Mutating an antibody Fv against Blautia acylphosphatase

The target is acylphosphatase from Blautia: MLWKKLRERSWRGFQEINADGYGENDMGTKIRRGFSFWGRVQGVGFRYKMYYLAQKYNATGWVQNECNGSVTAQVQGEEVSIDMILQALFHDRYISIEQMDVKELPLVEDERKFSMRN

The starting Fv, numbered sequentially along each chain: VH: QVQLVQSGAEVKKPGASVKVSCKASGYSIRYSAINWVRQATGQGLEWMGGMVPVLGITGYAQKFQGRVTMTTNTAISTAYMELSSLRSEDTAVYYCVRFPLVTSSGGGGDYHVPWGQGTLVTVSS VL: QSVLTQPPSASGTPGQRVTISCSGSSSNIGSYDVSWYQQLPGTAPKLLIYSDNNRPSGVPDRFSGSKSGTSASLAIGGLQSEDEADYYCAATQNPIIQELVFGGGTRLTVL

Nothing here is measured in an assay, so all structures and effects on binding are a model's predictions.

The first variant combines heavy L55N, heavy I57M and light E99Q, and its predicted affinity is diminished versus the starting template. In the template, heavy L55 in CDR-H2 rests against target L86, F90 and M100, heavy I57 grazes target F14 and H91, and light E99 has no lasting contact. The variant cannot be placed reliably on the target. A polar asparagine facing that hydrophobic patch is a plausible cause, though the three mutations are not separated. None is kept.

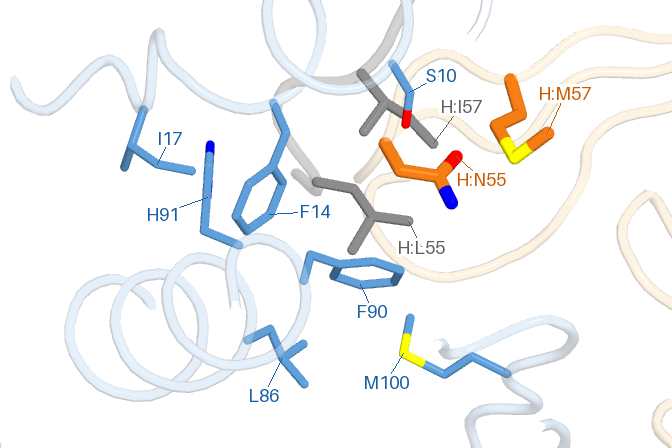
Heavy L55N and I57M near target F14, L86, F90, H91 and M100, with old side chains gray, new ones orange and target residues blue. The close-ups each come from a single predicted structure, whose polar contacts are dashed; the description keeps to bonds found in a majority of the models.

When heavy Y31N is introduced, the modelled complex is tighter. The CDR-H1 tyrosine lies against target R33, D83 and L86 and hydrogen-bonds to D83, whereas asparagine bonds to target E79. The pose shifts, and heavy T103 and S105 gain hydrogen bonds to the backbone of target V102 and E104, respectively. The smaller residue may let CDR-H3 settle against that strand. This variant becomes the template.

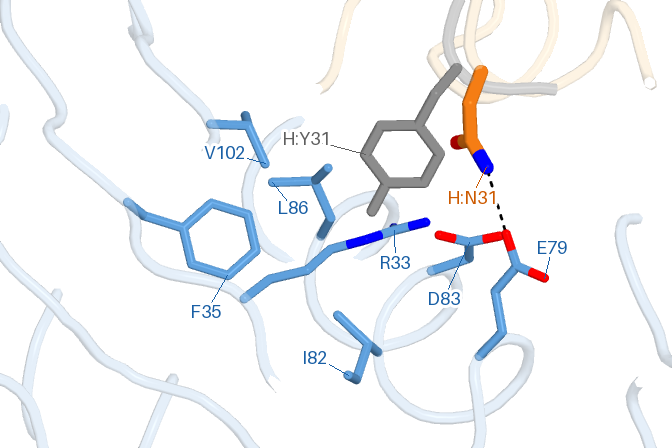
Heavy Y31N with target R33, E79, D83 and L86.

The light P95K variant's affinity is estimated to be higher than the template's. Proline in CDR-L3 leans on target Q99, while lysine forms a salt bridge with target D101. Charge pairing probably helps, and removing proline may also relax the loop. The mutation is carried forward.

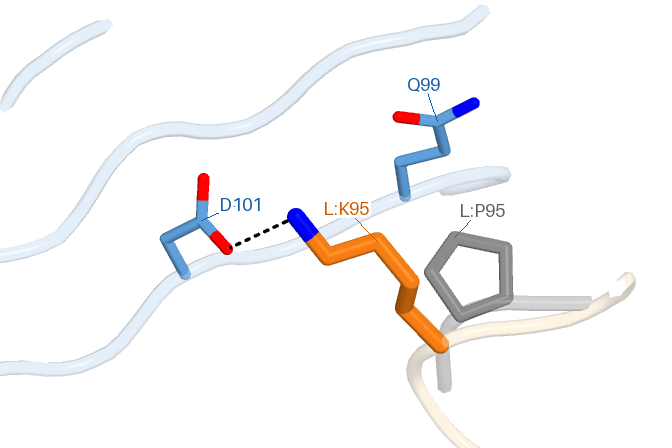
Light P95K with target Q99 and D101.

With heavy G56I and light Y32K together, predicted affinity improves over the template. Heavy G56 only brushes target F14 and H91; isoleucine contacts target F14, I17 and Q87, and its backbone hydrogen-bonds to H91. Light position 32 has no stable contact either way. As the pose moves, light I96 gains contact with target E98, while heavy V102 leaves target R33, heavy S105 loses its backbone bond to target E104, and light K95 loses its salt bridge. The added packing may outweigh these losses, but neither mutation is tested alone. Both join the template.

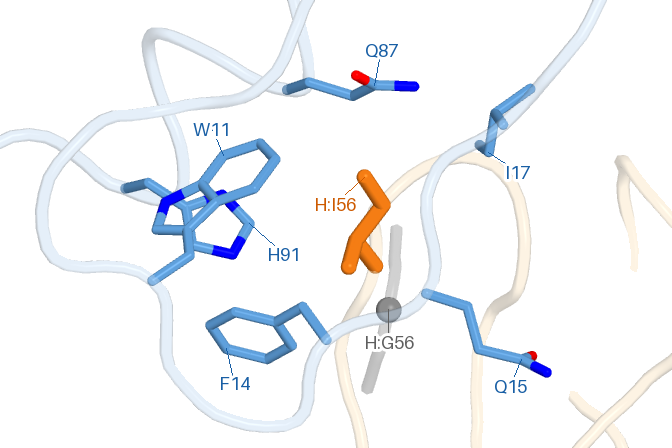
Heavy G56I among target F14, I17, Q87 and H91.

When heavy T103K is introduced, the complex is predicted to be about as tight as before. The threonine side chain's hydrogen bond to the backbone of target V102 disappears, but main-chain pairing with target V102 and E104 persists. This CDR-H3 position seems to work mainly through its backbone. The template is unchanged.

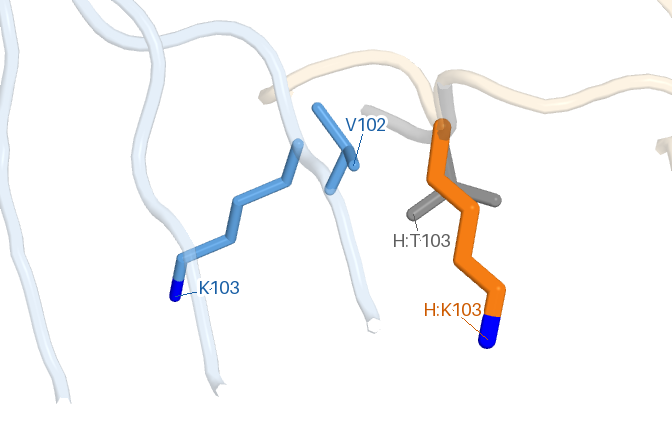
Heavy T103K beside target V102 and K103.

The heavy L101Q variant's estimated affinity is lower than the template's. Leucine in CDR-H3 nestles against target M100, whereas glutamine only skims target M100 and V102. A polar amide is probably a poor substitute for a hydrocarbon beside methionine, and leucine stays.

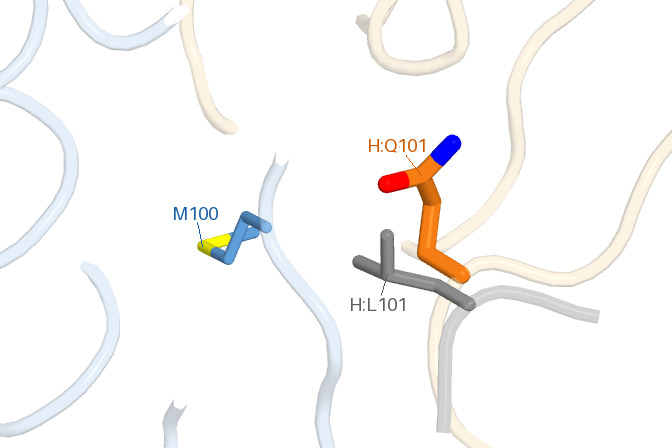
Heavy L101Q beside target M100.

For heavy V102I, computed affinity is improved over the template. Valine contacts target V102 and E104, while isoleucine contacts just V102, and heavy T103 loses its backbone bond to target E104. The larger side chain might fit the target valine better, but the contacts do not explain the gain. Isoleucine enters the template.

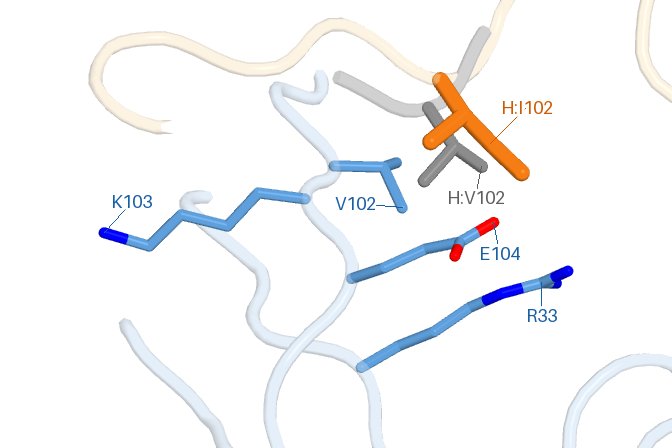
Heavy V102I with target R33, V102, K103 and E104.

When heavy L55E is introduced, the modelled complex is far weaker. Leucine covers target L86 and F90 on a helix, and with glutamate no dependable binding pose emerges. Burying a carboxylate against nonpolar side chains strips away its water without supplying a partner, which likely accounts for the large loss. The template keeps leucine.

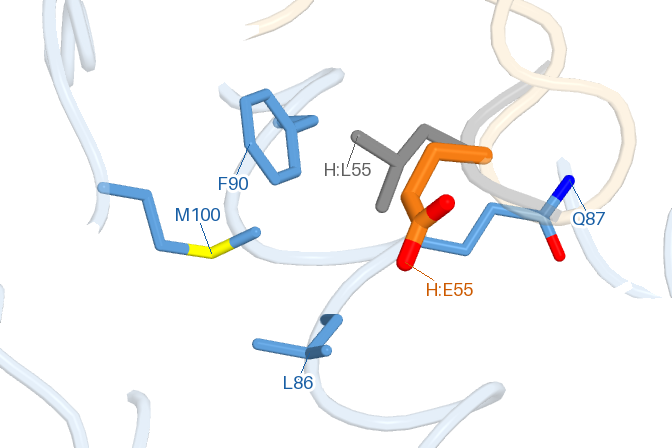
Heavy L55E with target L86, Q87, F90 and M100.

Heavy T103K, now made alongside heavy I102, gives an estimated affinity close to the template's. Threonine and lysine make the same main-chain pairing with target V102, again suggesting that either side chain can support it. Threonine remains in the template.

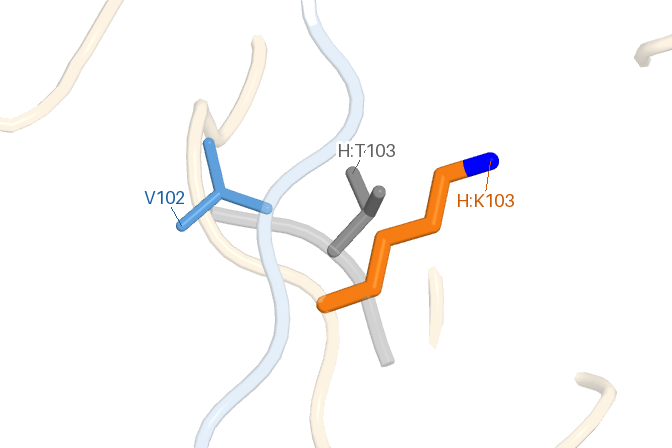
Heavy T103K beside target V102.

With heavy S28T, predicted affinity is retained. Both residues sit at the fringe of the interface in CDR-H1, in glancing contact with target G21. The extra methyl group apparently finds little to engage, and the mutation is not adopted.

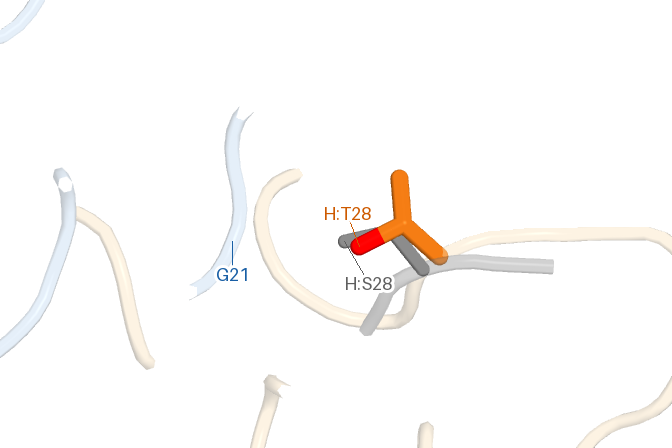
Heavy S28T near target G21.

When heavy S105N and light I96Q are introduced, the computed complex is much weaker. Heavy position 105 stays peripheral, with serine brushing target K103 and asparagine brushing target K103 and E104. Light I96 fits against target F90, E98, Q99 and M100, and glutamine keeps all but E98. Placing an amide against phenylalanine and methionine is the likelier problem, although the pair leaves this unproven. Neither mutation is kept.

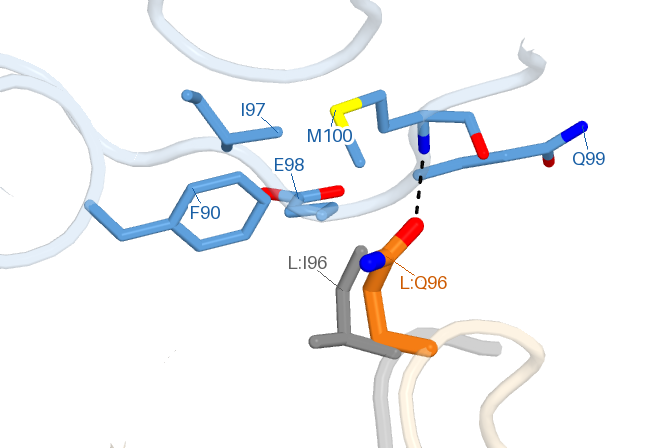
Light I96Q with target F90, E98, Q99 and M100.

The variant carrying heavy R30K, F99Y and T103K has a higher estimated affinity than the template. Like arginine, heavy K30 contacts target Y22 and forms salt bridges with target E79 and D83, but it rests against target G21 instead of hydrogen-bonding to its backbone. Heavy position 99 makes no persistent target contact with either ring. The pose shifts, and heavy K103 pairs its backbone with target E104 as well as V102. Better seating along that strand may explain the gain, but no single mutation can be credited. All three pass into the template.

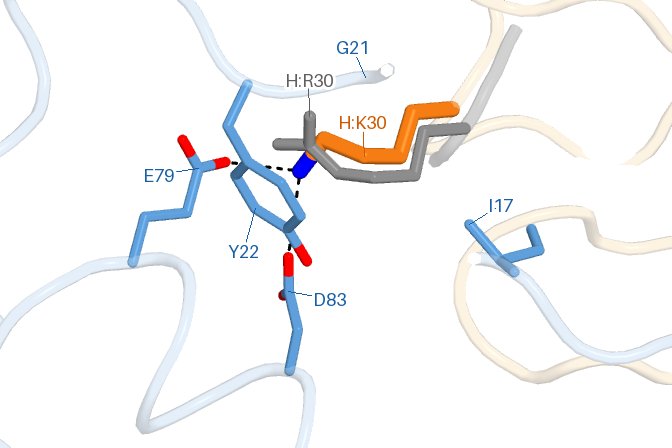
Heavy R30K with target G21, Y22, E79 and D83.

With heavy K30R and L55H, predicted affinity is greatly diminished. Arginine keeps the salt bridges and regains its bond to the backbone of target G21. Histidine still meets target L86 and F90 and adds a backbone hydrogen bond to target H91. Elsewhere, however, heavy V54 loses its backbone bond to target Q87, and heavy L101 parts from target M100. Since earlier templates accommodate the arginine, suspicion falls on histidine, whose polar ring may suit the hydrophobic patch poorly. The template stands.

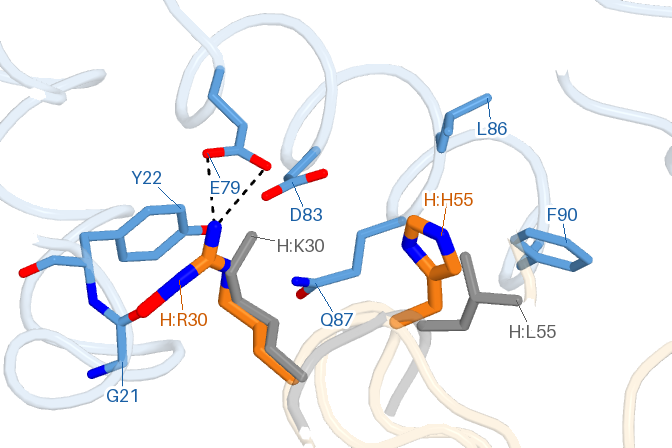
Heavy K30R and L55H with target G21, Y22, E79, D83, L86 and F90.

When heavy I56R, K103S and S104V are introduced, the complex is predicted to be weaker. Heavy R56 contacts target I17 and Q87 and hydrogen-bonds to Q87 and the backbone of target G13, but the bond to target H91 is gone. Heavy S103 loses the main-chain pairing with target V102 and E104, merely grazing V102, while heavy position 104 stays unengaged. Serine may hold the extended backbone less well than threonine or lysine, though the arginine could also be responsible. These mutations are dropped.

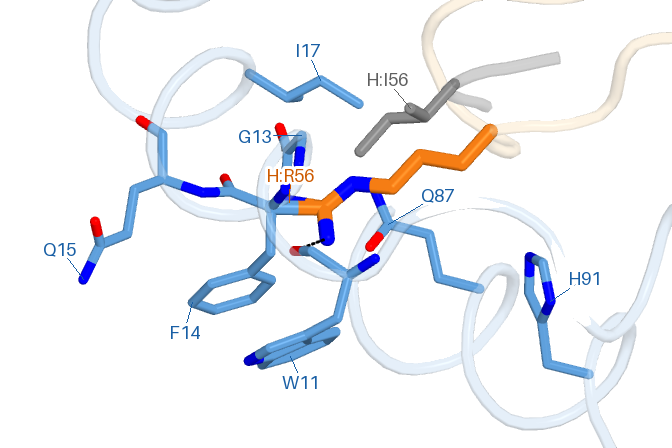
Heavy I56R with target G13, I17, Q87 and H91.

The best design carries heavy R30K, Y31N, G56I, F99Y, V102I and T103K with light Y32K and P95K. Its interface is modelled with confidence, and it is predicted to bind far better than the starting Fv.

Its sequence is: VH: QVQLVQSGAEVKKPGASVKVSCKASGYSIKNSAINWVRQATGQGLEWMGGMVPVLIITGYAQKFQGRVTMTTNTAISTAYMELSSLRSEDTAVYYCVRYPLIKSSGGGGDYHVPWGQGTLVTVSS VL: QSVLTQPPSASGTPGQRVTISCSGSSSNIGSKDVSWYQQLPGTAPKLLIYSDNNRPSGVPDRFSGSKSGTSASLAIGGLQSEDEADYYCAATQNKIIQELVFGGGTRLTVL

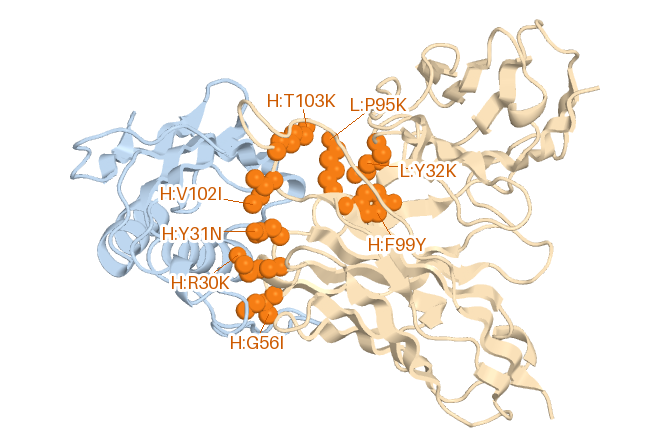
The whole final complex, with the target pale blue, the binder pale orange and side chains that differ from the start as orange spheres.

Against this target, the predictions favor aliphatic side chains over the surface formed by target L86, F90 and M100. Heavy L55 and L101 have the clearest support, with light I96 implicated by a paired mutation. Isoleucine is preferred to valine at heavy 102, against target V102, and appears to suit heavy 56, beside target Q87.

Around that core, the predictions favor a positive residue at heavy 30 facing target E79 and D83, and a small hydrogen-bonding asparagine rather than tyrosine at heavy 31. They prefer lysine to proline at light 95, where it ends up hydrogen-bonded to target Q99. Heavy 103 appears to need a residue that preserves backbone pairing with the target strand at V102 and E104, as threonine and lysine can. The changes to avoid are those that loosen this pairing and, above all, those that put polar or charged side chains on the hydrophobic patch, even when most contacts seem to survive.